Designing a nanobody against a helical face of TetR

A binder for this site on the regulatory protein TetR, from Cyanobacteriota, faces a mixed chemical problem. The mostly helical surface sets leucines and prolines among charged and amide side chains, so covering its nonpolar patches also takes water away from groups that need hydrogen-bond partners.

Target sequence: MSDQRRKEVSQATWQVIIRDGLDRTSLRAIAQELGCTTGVVTHYFRNKEELILFALQQVTEELEQTMRQQATGKEGLEKIHGMLLAFLPLDDHRQNLVRVWVAFLGYAVGRDSLLAEHKHSAKRLHGIIKQELEELEAENMIKKNLDLESEVNSLLAFVNGMSLDCFIQANPLTPPLQEQYLNRYLKSIFLD

Starting nanobody: QVQLVESGGGMVQPGGSLRLSCAASGFTFRDYSMHWVRRAPGKGPEWVSTIIDFGGSTYYADSVKGRFTISRDNAKNTLYLQMNSLKPEDTALYYCAKDSDGYGYTDLQYDYWGQGTQVTVSS

All structures and binding outcomes here are computed predictions, not measurements. Numbering is sequential along each chain, not by an antibody scheme, and residues belong to the binder unless marked as the target's.

The starting design, our first running best, relies mainly on its CDR2 and CDR3 loops. CDR2 reaches from target L77 and H81 across to target P176 and E179, while CDR3 meets target L177, Q180, Y181 and R184.

1. Note that Y103Q with G104R is expected to weaken the complex greatly. In the running best, Y103 in CDR3 rests against target Y181 and R184, and the G104 backbone hydrogen-bonds to target Y181. The mutant cannot be placed reliably on the target. Glutamine may be too polar or arginine too bulky, but their effects cannot be separated.

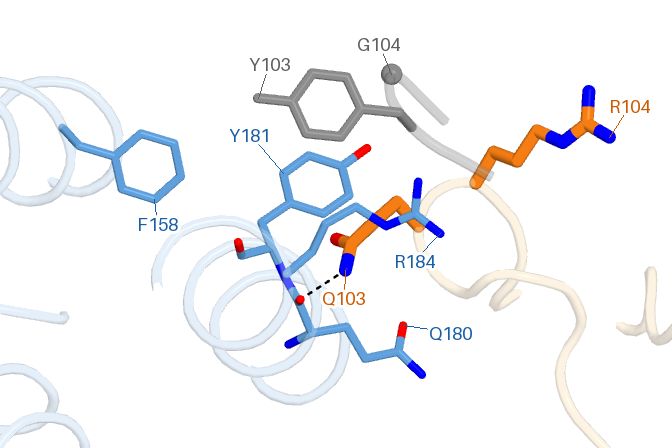
Y103Q and G104R near target Q180, Y181 and R184, with old side chains gray, new ones orange and target residues blue. In every panel, a dashed line is a polar contact in that particular model; a bond that most other predictions lack is treated as absent in the text.

2. Y59N and D101Y modify the binder next, and its predicted affinity falls sharply. Y59 in CDR2 covers target P175, P176 and E179 and hydrogen-bonds to that glutamate, while D101 in CDR3 forms a salt bridge with target R184. The mutant has no dependable modelled complex. Losing either the broad ring or the negative charge could be responsible.

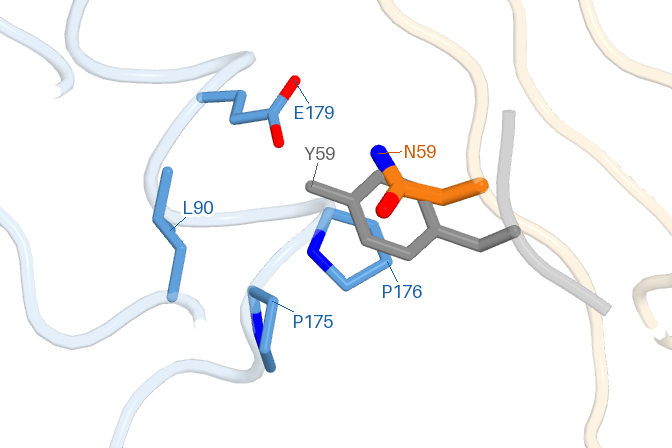
Y59N near target P175, P176 and E179.

3. The binder bearing I52F and D107R is predicted to engage the target more tightly than the running best does. In CDR2, F52 keeps isoleucine's contacts with target P176 and E179 and also reaches target Q180. Position 107 in CDR3 only grazes target L177 before and after, so the larger ring is the likelier contributor. Framework W47 now meets target P176, although S33 and D53 lose hydrogen bonds and T106 leaves target N171. Both mutations are carried forward.

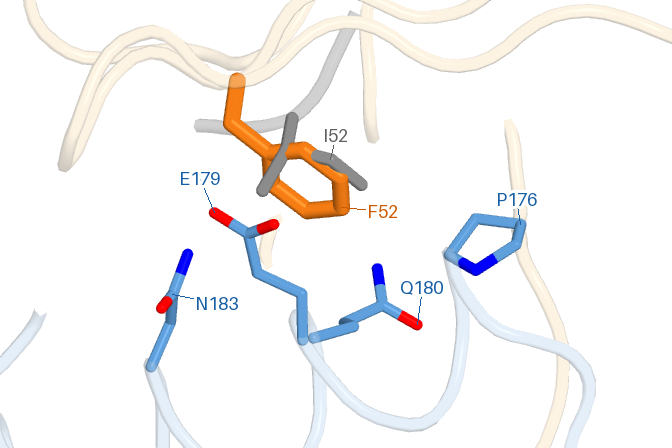
I52F near target P176, E179 and Q180.

4. T106G is expected to leave the strength of the complex about unchanged. Threonine and glycine alike make only glancing contact with target L177, suggesting that this CDR3 side chain now contributes little. The running best keeps T106.

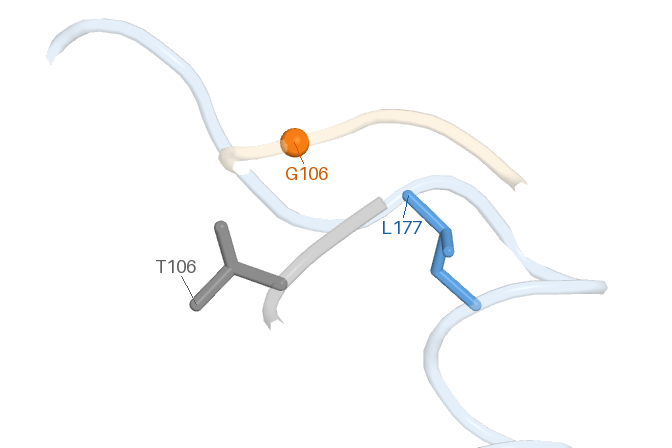
T106G near target L177, with the old binder laid onto the new pose.

5. With Y59F and T106V, predicted affinity falls steeply, and no trustworthy placement emerges. Phenylalanine retains the ring that lay against target P175 and P176 but lacks the hydroxyl that bonded to target E179. Since position 106 tolerates glycine, that missing bond is a plausible cause, although valine may carry its own cost.

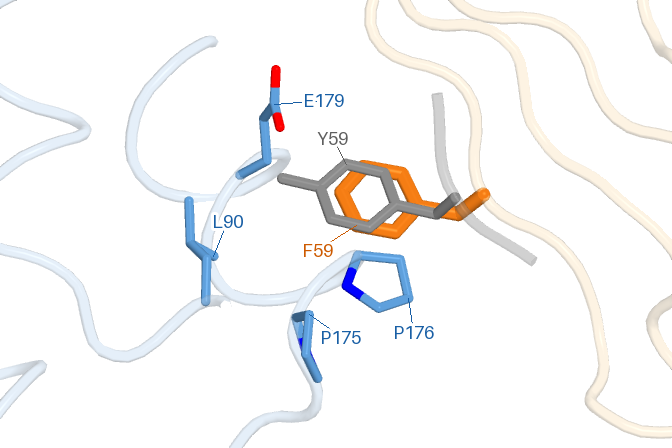
Y59F near target P175, P176 and E179.

6. The binder bearing F54Y and S57H, both in CDR2, is modelled to engage the target less tightly than the running best does. Y54 keeps phenylalanine's contacts with target L77, H81 and K187 but loses target E78 and N183. H57 preserves serine's hydrogen bond to target E179 and adds packing against target L85. D53 and G55 gain hydrogen bonds, so extra bonds alone do not ensure a better design.

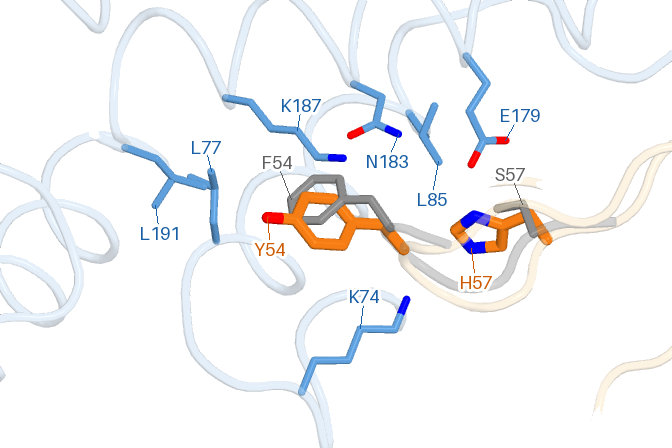
F54Y and S57H near target L77, L85, E179 and K187.

7. Note that L108F is expected to strengthen the complex. Leucine at this CDR3 position rests only on target L177, whereas phenylalanine spans target P176, L177 and Q180. The backbones of G102 and G104 gain hydrogen bonds to target Q180, and Y105 meets target N171. The ring probably both covers more surface and helps seat the loop. This mutant becomes the running best.

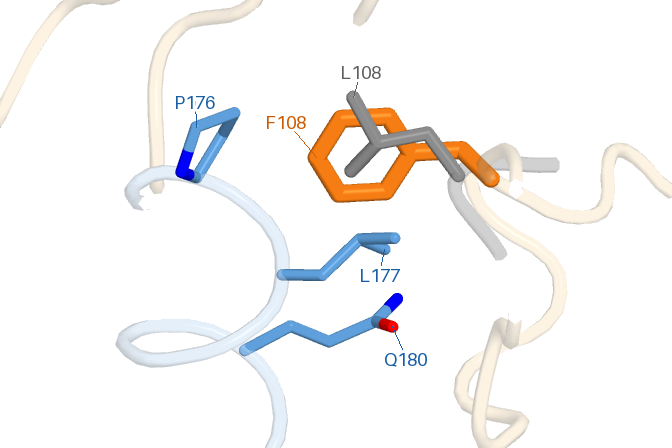
L108F near target P176, L177 and Q180.

8. When R107G modifies the binder, its predicted affinity holds roughly steady. Either residue merely brushes target L177, so the long, charged side chain appears dispensable. The bond from G104 to target Q180 disappears without evident cost. R107 stays.

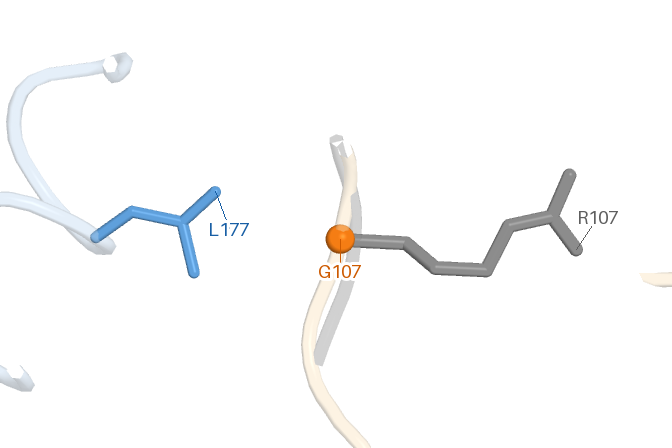
R107G near target L177.

9. The binder bearing F54Y alone is predicted to engage the target far less tightly than the running best does. F54 lies against target L77, E78, H81 and N183, with a backbone hydrogen bond to the last. Tyrosine loses that bond and trades target L77 for target K187, while Y105 leaves target N171. The added hydroxyl may be hard to accommodate, shifting the ring.

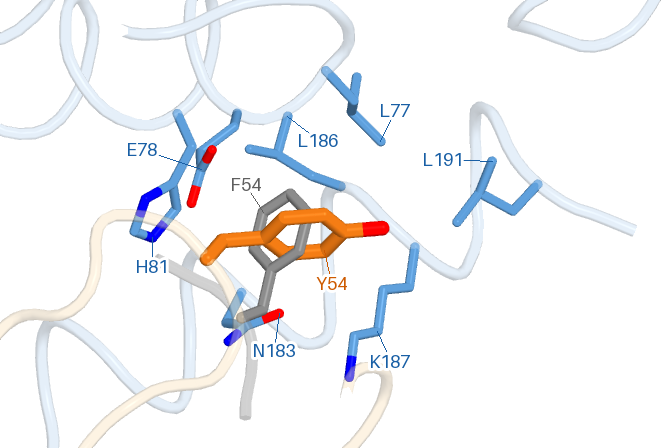
F54Y near target L77, E78, H81, N183 and K187.

10. G55M with S57F is expected to weaken the complex greatly. Methionine reaches target L77, where glycine only skimmed target E78 and H81, and F54 loses its own contact with that leucine. F57 lies against target E78 and H81, giving up serine's hydrogen bond to target E179. Two bulky replacements may crowd this part of CDR2.

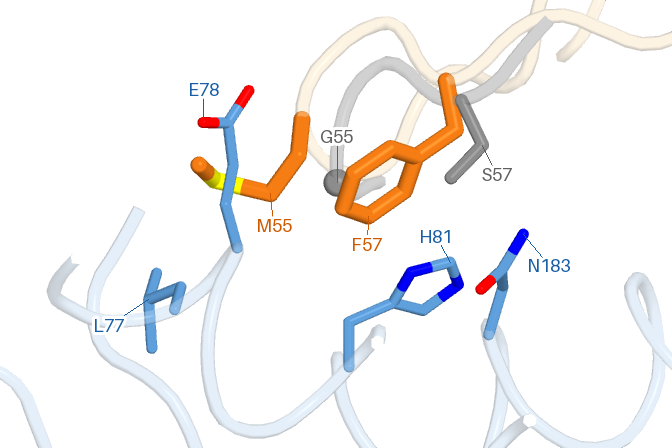
G55M and S57F near target L77, E78 and H81, with the old binder laid onto the new pose.

11. Through F52I and Y103L, predicted affinity drops sharply. Isoleucine makes only marginal contact where F52 pressed against target P176, E179 and Q180, whereas L103 keeps tyrosine's partners, target Y181 and R184. G102 and G104 lose their bonds to target Q180, although D53 and T106 regain contacts. The loss of the ring at 52 seems the likelier cause.

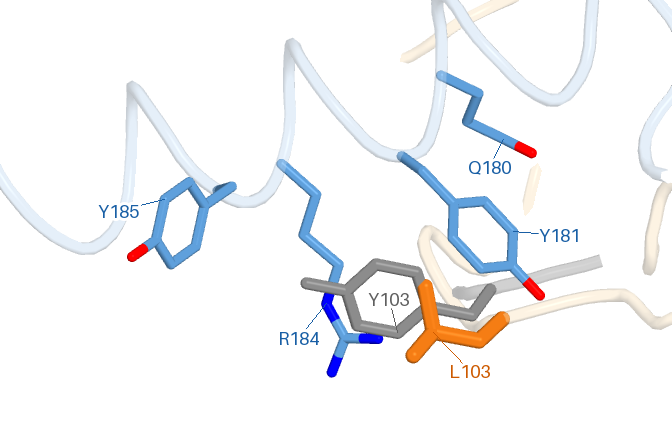
Y103L near target Q180, Y181 and R184.

12. The binder bearing F52H and Y103W is computed to engage the target less tightly than the running best does. H52 still meets target E179 and Q180 and hydrogen-bonds to the backbone of target P176, while W103 stays against target Y181 and R184. Again G102 and G104 lose their bonds to target Q180. Either a more polar ring at 52 or a larger one at 103 might unsettle CDR3.

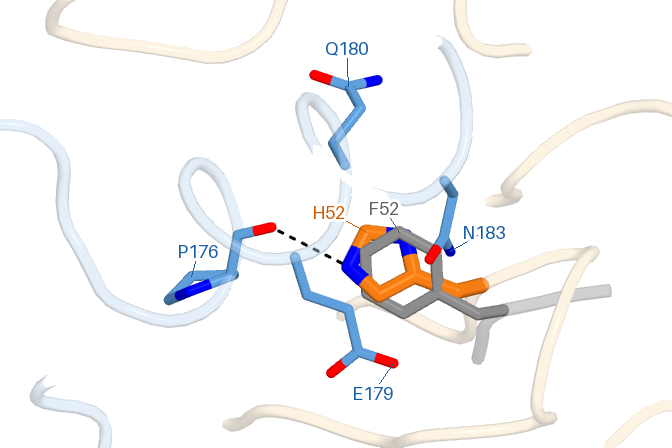
F52H near target P176, E179 and Q180.

13. R107M is expected to leave the complex about as stable as before. Methionine, like arginine and glycine, scarcely reaches target L177, which again suggests that positive charge is unnecessary here. The mutation is not kept.

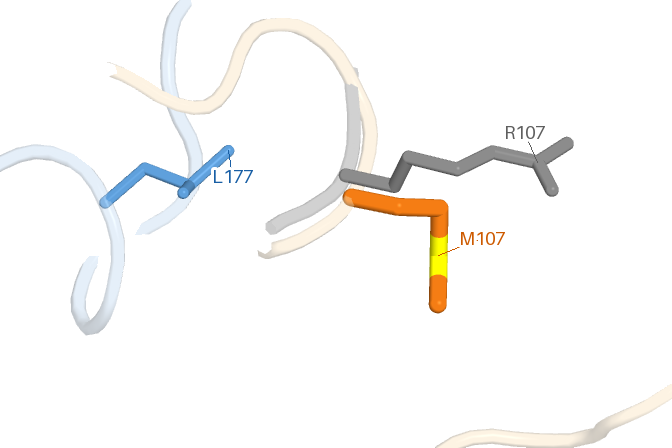
R107M near target L177.

14. F54I and Y103L modify the binder together, and its predicted affinity rises. I54 keeps contact with target E78, H81 and N183 and exchanges target L77 for target K187, losing the backbone hydrogen bond. Tyrosine has the same partners in mutant 9, so these contacts alone do not explain the outcome. L103 still lies against target Y181 and R184. Elsewhere, target N183 gains packing from F52 and a hydrogen bond from D53, and Y105 bonds to the backbone of target N171, while G104 releases target Q180. Smaller nonpolar side chains may let both loops settle, but neither mutation can be credited alone. Both are carried forward.

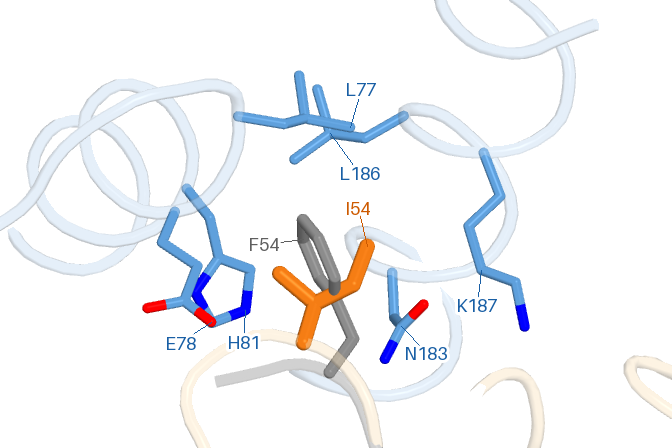
F54I near target L77, E78, H81, N183 and K187.

15. The binder bearing F52Y and Y59L is predicted to engage the target far less tightly than the running best does. Tyrosine adds a hydroxyl where F52 meets target E179, Q180 and N183. Leucine removes both the ring over target P175 and P176 and the hydrogen bond to target E179. The mutant's placement is too uncertain to show new contacts, and either mutation could be responsible.

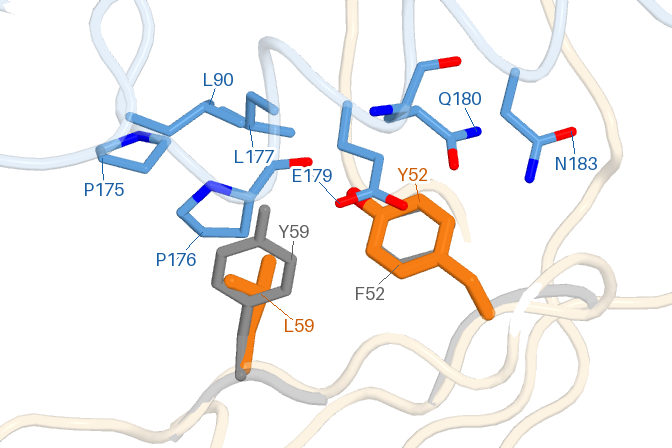
F52Y and Y59L near target P175, P176, E179 and Q180, with the mutant laid onto the earlier design's pose.

The overall best is mutant 14, which carries I52F, F54I, Y103L, D107R and L108F. Its interface is modelled with confidence, and it is predicted to bind far better than the starting design.

Final sequence: QVQLVESGGGMVQPGGSLRLSCAASGFTFRDYSMHWVRRAPGKGPEWVSTIFDIGGSTYYADSVKGRFTISRDNAKNTLYLQMNSLKPEDTALYYCAKDSDGLGYTRFQYDYWGQGTQVTVSS

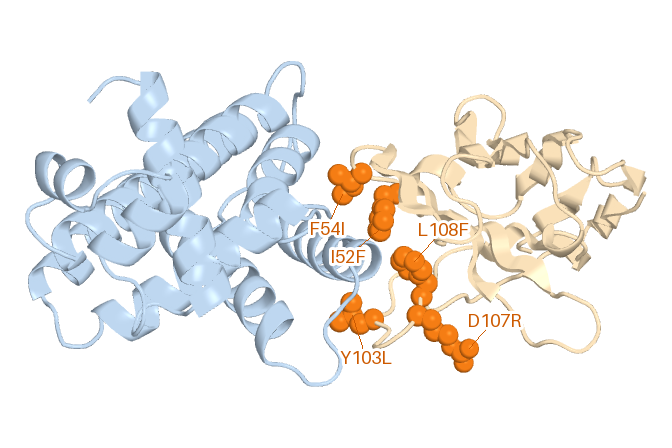
The final complex, with the target pale blue, the binder pale orange and side chains that differ from the start as orange spheres.

The predictions favor phenylalanine at binder positions 52 and 108, together covering the target helix from P176 to N183. They also favor medium-sized nonpolar side chains, introduced as a pair, at 54 beside target H81 and at 103 beside target Y181 and R184. Polar partners surround this packing: S57 and Y59 for target E179, D53 and D101 for target K187, and D99 and the CDR3 backbone for target Q180. Position 107 is permissive.

The predictions disfavor tyrosine at 54. They also argue against replacing Y59 or F52 and against adding bulk at 55, 57 or 104, although that evidence comes only from paired mutations.